How does a binder grip a surface that mixes acidic side chains, tyrosine rings and exposed backbone? That is the problem posed by this site on a bacterial haloacid dehalogenase-like hydrolase, where polar groups that give up their water need new partners. Our binder is a nanobody. None of its variants has been made or tested, so every structure and outcome here is a computed prediction.

The target: MKNLYLFDICGTIYRSNTTFDFLEFYLKENKRFKLYRTIYKSFFWKIINRALRSWLHYDLTRTLALRFLKGTSYSELSKQAKLFTEVYLSQVRNIEIYNTIEHLISIDKSKVILVSATIDVVAEAVADSLHCEQYYSTALEYKDGVCTGKMVKDLLGNKCMFLNEQGILHQIKSFFTDDLTDTDVLEYSEIKNIVCYPKTQKRWIKLIAQKKWEVAMLEY

The starting nanobody: QVQLVESGGGVVQPGRSLRLSCAASGFDSSITYMGWYRQAPGKQRELVARINLFGGKINYADSVKGRFTISRDNSKNTMYLQMNSLKPEDTAVYYCAAWRASNRGVNADHWGQGTQVTVSS

The two are predicted to dock like this:
């Protein structure tokens, strides 16, 4: 029976790469992070990371960025993620999708699940702000409540496998995403909701035609 | 290795109270929530209550708000569920559960064996 409503967070609920925007929010005064940001915005680094993503499915930029959270307690990260959600994310909502989530929760909150490659503390803060009880996210590693800067489980490119392991992949009535890497999850959704930005529009149109999908396109 | 052991279940009359306990040992340092699920025969497992281990934030199912209270003994890694004004619809197997911060779904990362609560006249 297909009765679950799944939503991506990054680019879907918010016009934000929430992991990197959180890191910039929290580490804005960190000189080493500022230097690292300059490096990963360079042409040379972008070419290397693009190759690693294409060839090895590995996001070096994101992996090294999260290492800057090493030594920070879960309590502090959770506090900062709540502040980030209240101060930053509130200003970049995709309001139509945000309102849809609130409406579905008001009807039956047990049917709404957030599924995102964002980090755990951000997913938690977003879910709490929406009164959404259920979410799955990328997992940071903690030892004695202190972040090691490593990921225990990464949902980037792995949502379909993970949802299958949770036993819910075949129960998806509706899925909302902006991310072309989520096409494998969209295959299992009865209703396919695509959040479409100008930079990805041509790629989405091509993919929809190839798959012969009937979709709801939400243009931003 | 994380182990969760429930106790305190039993048979009680409607309107009475029970207190469930969950003793935790071998905690994985990444566990951030503990809580209670219940499953009635032929029904889906449902969240009853959940508490954040680092900030004390608590979530209750609407069906138990005002009647059930989750609490934690900070010194003993023991969680409690005080169940007041019990109703026949509260009859279920109650499971202690633990989650990482990244997973707040139907399937917890660790489960106890369950303890039966039966509310009947």
């Amino acid at each position: 029976m297909k009765n679950l409503y799944l939503f991506d967070i990054c680019g879907t609920i918010y016009r934000s790469n929430t992991t990197f925007d959180f890191l910039e929010f929290y580490l804005k005064e960190n000189k080493r992070f500022k230097l690292y940001r300059t490096i990963y915005k360079s042409f040379f680094w972008k070419i290397i990371n693009r190759a690693l993503r294409s060839w090895l499915h590995y996001d070096l930029t994101r992996t090294l960025a999260l290492r800057f959270l090493k030594g920070t307690s879960y309590s502090e990260l959770s506090k900062q993620a709540k502040l980030f959600t209240e101060v930053y994310l509130s200003q970049v909502r995709n309001i139509e999708i945000y309102n849809t989530i609130e409406h579905l929760i008001s009807i039956d909150k047990s049917k709404v699940i957030l599924v995102s490659a964002t980090i755990d503390v951000v997913a938690e803060a977003v879910a709490d702000s929406l009164h959404c009880e259920q979410y799955y996210s990328t997992a940071l590693e903690y030892k004695d409540g202190v972040c090691t800067g490593k990921m225990v489980k990464d949902l980037l490119g792995n949502k379909c496998m993970f949802l299958n392991e949770q036993g819910i992949l075949h129960q998806i009535k509706s899925f909302f995403t902006d991310d072309l890497t989520d096409t494998d999850v969209l295959e299992y959704s009865e209703i396919k909701n695509i959040v479409c930005y100008p930079k990805t529009q041509k790629r989405w149109i091509k993919l929809i035609a190839q798959k012969k999908w009937e979709v709801a396109m939400l243009e931003y | 290795q994380v182990q969760l052991v429930e106790s305190g279940g039993g048979v009680v009359q409607p309107g009475r109270s029970l207190r469930l306990s969950c003793a935790a040992s071998g905690f994985d340092s990444s566990i951030t929530y503990m809580g209670w699920y219940r499953q009635a025969p032929g029904k889906q497992r449902e969240l009853v209550a959940r508490i954040n281990l680092f900030g004390g934030k608590i979530n209750y199912a609407d069906s138990v708000k005002g009647r059930f209270t989750i609490s934690r003994d900070n010194s003993k890694n023991t969680m409690y569920l005080q169940m007041n004004s019990l109703k026949p619809e509260d009859t279920a197997v109650y499971y202690c559960a633990a989650w990482r911060a990244s997973n707040r779904g139907v399937n917890a990362d660790h489960w106890g064996q369950g303890t039966q609560v039966t509310v009947s006249s």

Numbering runs sequentially along each chain, not by an antibody scheme. Each mutant makes one change to the incumbent, the best design so far.

What is the predicted verdict on alanine 101 to phenylalanine, in CDR3?

Result: Detrimental. Ala101 nestles against the target's Tyr74 and Asp120, and its backbone hydrogen-bonds to Tyr135. The phenyl ring lies against target Val152 and Lys153 instead, and the binder's Ser29 and Phe54 lose contacts, suggesting that the extra bulk displaces the loops.

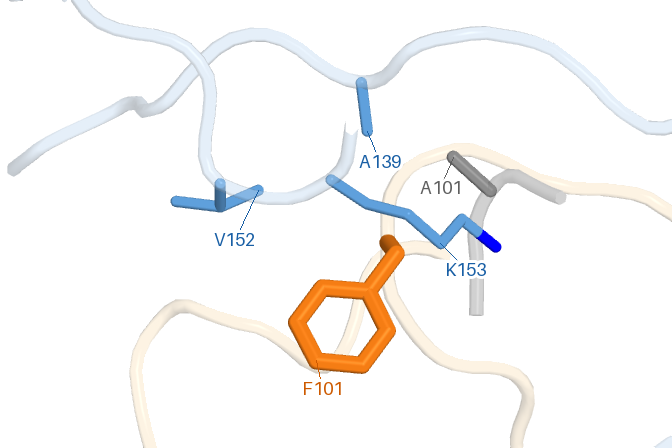
Alanine 101 (gray) to phenylalanine (orange), with the old binder laid onto the new pose and target Ala139, Val152 and Lys153 in blue. Here and below, any dashes link polar atoms that lie close in one sampled model; only those that persist from model to model count as bonds in the text.

What does serine 29 to arginine, in CDR1, do to the modelled strength of the complex?

Result: Nothing notable, so serine stays. Arginine still bonds to the backbone of target Tyr142 and trades contact with Lys143 for a salt bridge to Glu141. Such bridges compete with water and may be worth little.

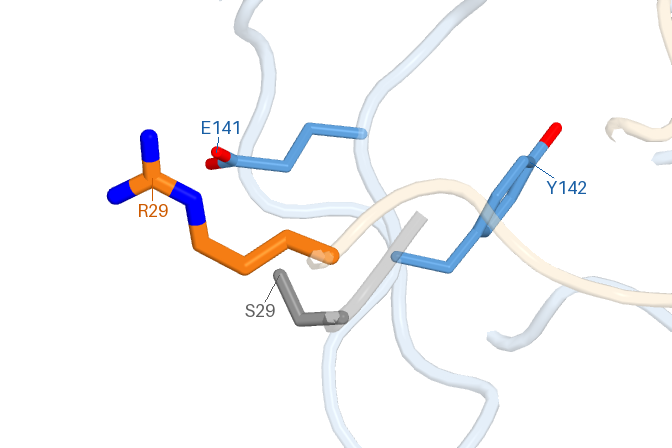
Serine 29 to arginine beside target Glu141 and Tyr142, with the old binder laid onto the new pose.

Is predicted binding worse or better with glycine 55 to threonine, in CDR2?

Result: Far better, and this mutant becomes the incumbent. Glycine has no steady partner, whereas threonine rests against Tyr74 and Ser75 on a target helix. The binder's Ser30 and Phe54 also engage target Tyr142, although its Lys57 loses a salt bridge. Either the new packing or a less floppy loop could be responsible.

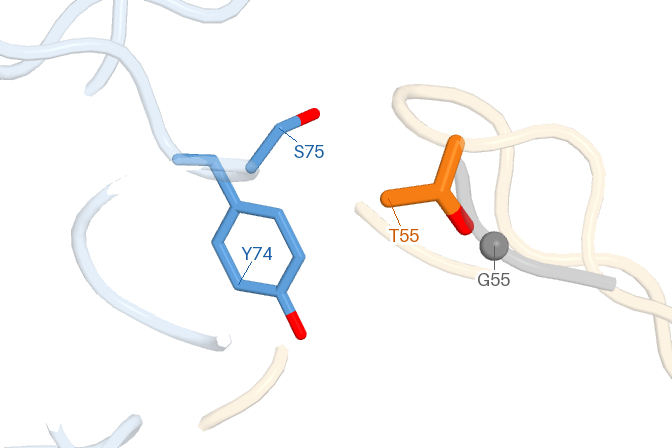
Glycine 55 to threonine, with target Tyr74 and Ser75.

Up, down or flat: where does computed binding go after asparagine 107 to methionine, in CDR3?

Result: Down. Asn107 hydrogen-bonds to target Tyr136 in the incumbent, while methionine only grazes Gln166. The binder's Phe54 and Thr55 lose packing too, so the longer side chain may unsettle the wider fit.

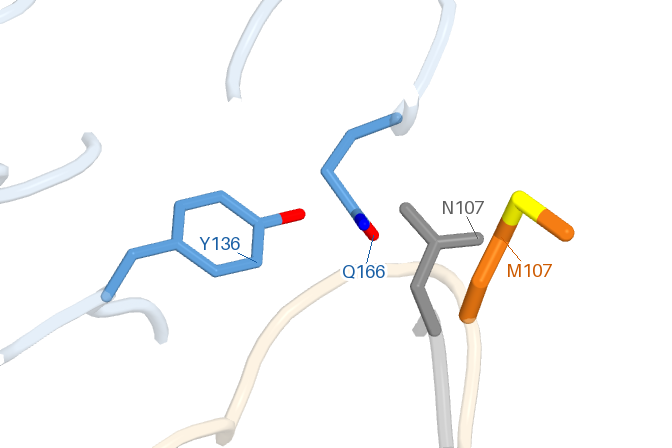
Asparagine 107 to methionine, with target Tyr136 and Gln166.

How is threonine 55 to aspartate, in CDR2, expected to change binding?

Result: It leaves binding about as is, and threonine stays. Aspartate hardly reaches target Tyr74 and Ser75, yet does about as well. The advantage over glycine may therefore owe more to restraining the loop than to packing.

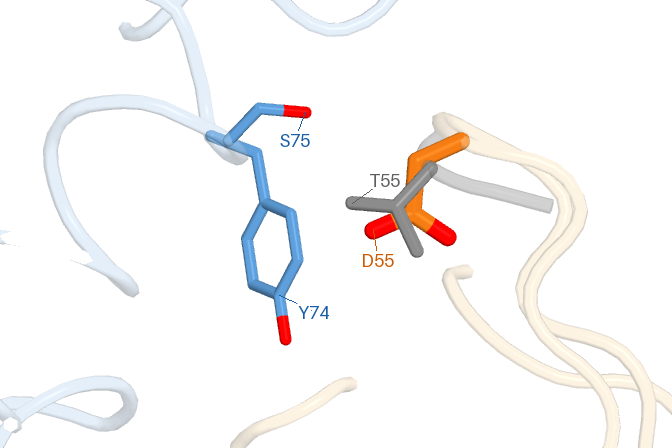
Threonine 55 to aspartate, with target Tyr74 and Ser75.

What is the computed verdict on serine 102 to proline, in CDR3?

Result: Highly detrimental. Ser102 pairs backbone to backbone with Ser137 on a target strand. Proline loses that pairing and sits against target Tyr74, Asp120 and Tyr142, with a backbone bond to Tyr135. Its rigid ring and missing amide hydrogen probably rule out the original arrangement.

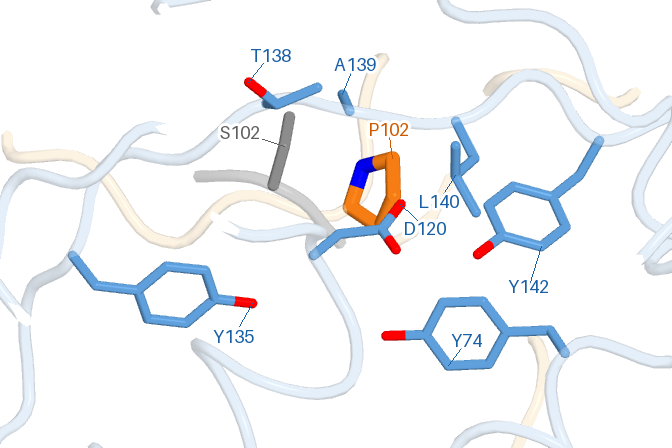
Serine 102 to proline, with target residues including Tyr74, Asp120, Tyr135 and Tyr142.

What does arginine 104 to valine, in CDR3, do to the predicted strength of the complex?

Result: Weakens it greatly. Valine preserves the backbone pairing and packing with target Tyr135. It cannot replace arginine's salt bridge to Asp128 or its hydrogen bonds to the backbone of Cys132 and Glu133, so the long, charged side chain appears to be what matters.

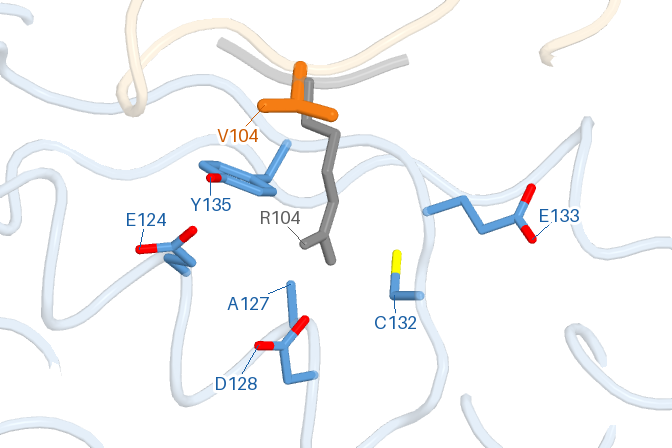
Arginine 104 to valine, with target residues including Asp128, Cys132, Glu133 and Tyr135.

Is modelled binding worse or better with asparagine 52 to phenylalanine, in CDR2?

Result: Far worse. Asn52 hydrogen-bonds to target Tyr74, but the mutant cannot be placed reliably on the target. The ring may be too large, though there are no trustworthy contacts to show it.

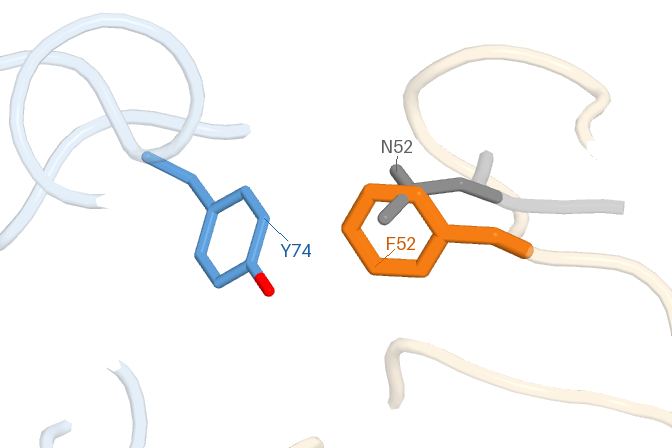
Asparagine 52 to phenylalanine, with target Tyr74.

Does predicted binding go up, go down or stay flat after asparagine 107 to glycine, in CDR3?

Result: Flat, so asparagine stays. Glycine gives up the hydrogen bond to target Tyr136, while the binder's Ser102 gains one to Lys153. The lost bond looks dispensable, which suggests that methionine's trouble is its bulk.

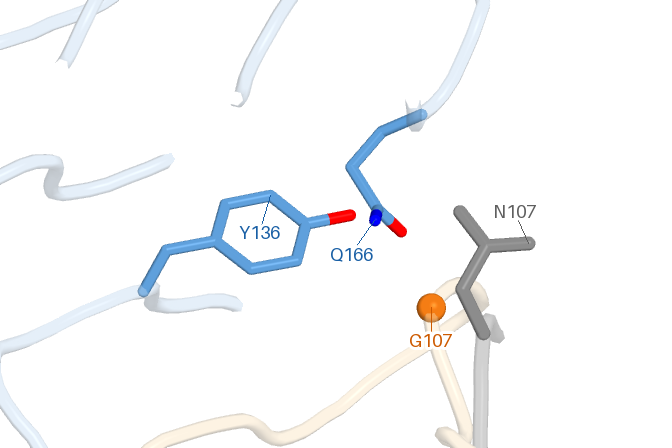
Asparagine 107 to glycine, with target Tyr136 and Gln166.

What is the modelled verdict on threonine 32 to serine, in CDR1?

Result: Detrimental. Thr32 leans on target Tyr74, and serine, a methyl group smaller, scarcely brushes it. The binder's Thr55 also loses that tyrosine. New polar contacts elsewhere apparently fail to make up for the packing.

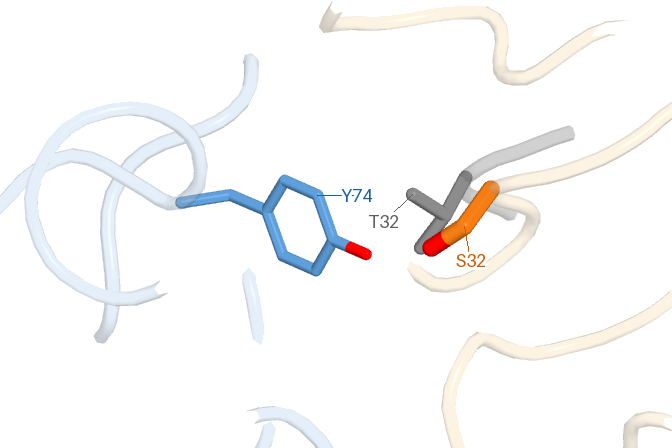
Threonine 32 to serine, with target Tyr74.

What does serine 30 to tyrosine, in CDR1, do to the computed strength of the complex?

Result: Weakens it. Serine hydrogen-bonds to the backbone of target Tyr142. Tyrosine bonds to Glu141 instead and lies against it and Val152, while the binder's Ser102 loses a bond to Ser137. Trading these bonds for ring contact seems a poor bargain.

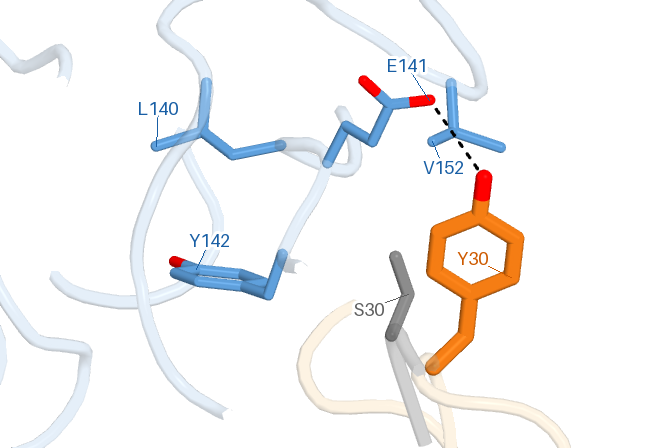
Serine 30 to tyrosine, with target Leu140, Glu141, Tyr142 and Val152.

Is binding expected to be worse or better with serine 102 to glycine, in CDR3?

Result: Better, and Gly102 joins Thr55 in the incumbent. Glycine sheds the packing against target Ala139 but keeps the backbone pairing with Ser137 and adds a bond to Lys153. The binder's Tyr33, Arg50 and Asn52 gain hydrogen bonds to target Tyr135, Glu133 and Glu124, respectively, though its Ser30 and Phe54 let go of Tyr142. Glycine's flexibility plausibly lets the loops settle where proline cannot.

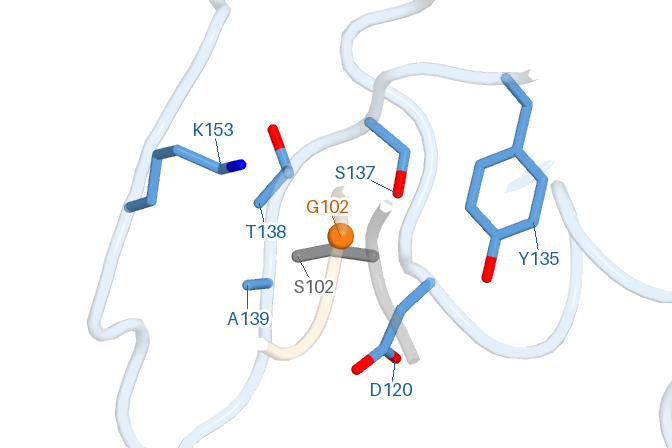
Serine 102 to glycine, with target residues including Ser137, Ala139 and Lys153.

Up, down or flat: where does modelled binding go after arginine 50 to lysine, in CDR2?

Result: Sharply down. Arginine hydrogen-bonds to the backbone of target Glu133. Lysine forms a salt bridge with Glu124 instead, and the binder's Asn52 loses its bond to that glutamate as Tyr33 loses its bond to target Tyr135. The charge is unchanged, so arginine's reach and shape probably count.

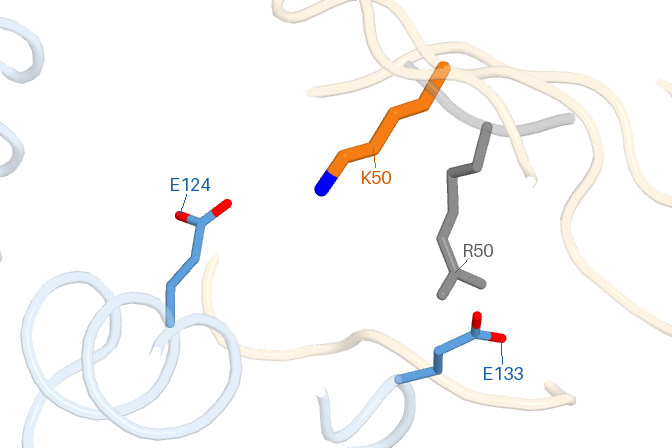
Arginine 50 to lysine, with target Glu124 and Glu133.

How is serine 30 to asparagine, in CDR1, predicted to change binding?

Result: It boosts binding, and the change is kept. In this incumbent, Ser30 only skims target Tyr142. Asparagine hydrogen-bonds to the backbone of both Leu140 and Tyr142 and touches Val152. A compact amide, able to donate and accept hydrogen bonds, seems to suit this backbone better than tyrosine does.

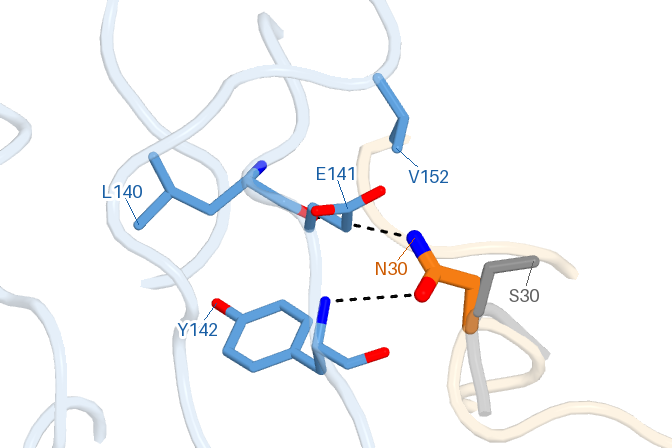
Serine 30 to asparagine, with target Leu140, Glu141, Tyr142 and Val152.

The best design overall carries Asn30, Thr55 and Gly102. It is predicted to bind far better than the start, with a confidently modelled interface.

Its sequence: QVQLVESGGGVVQPGRSLRLSCAASGFDSNITYMGWYRQAPGKQRELVARINLFTGKINYADSVKGRFTISRDNSKNTMYLQMNSLKPEDTAVYYCAAWRAGNRGVNADHWGQGTQVTVSS

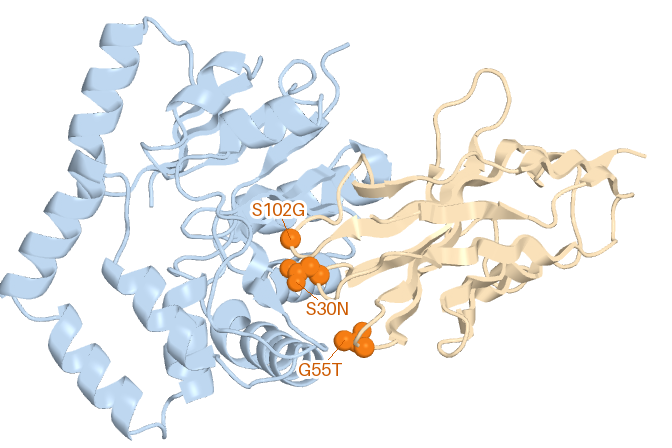
The final complex, with the target pale blue, the binder pale orange and the side chains that differ from the start as orange spheres.

So what does this target want? The predictions favor a binder that satisfies its exposed backbone. In CDR3, that means a flexible Gly102 paired with target Ser137, and Arg104 reaching the backbone of Cys132, Glu133 and Tyr135 as well as the charge of Asp128. The binder's Arg50 and Asn30 extend that backbone bonding. Around target Tyr74 and Glu124, the predictions favor threonine at binder position 32, a small polar residue at 52, and threonine or aspartate over glycine at 55.

Binder position 29 tolerates arginine and 107 tolerates glycine. The predictions argue against the aromatic rings tried at 30, 52 and 101, methionine at 107, proline at 102, lysine at 50 and valine at 104.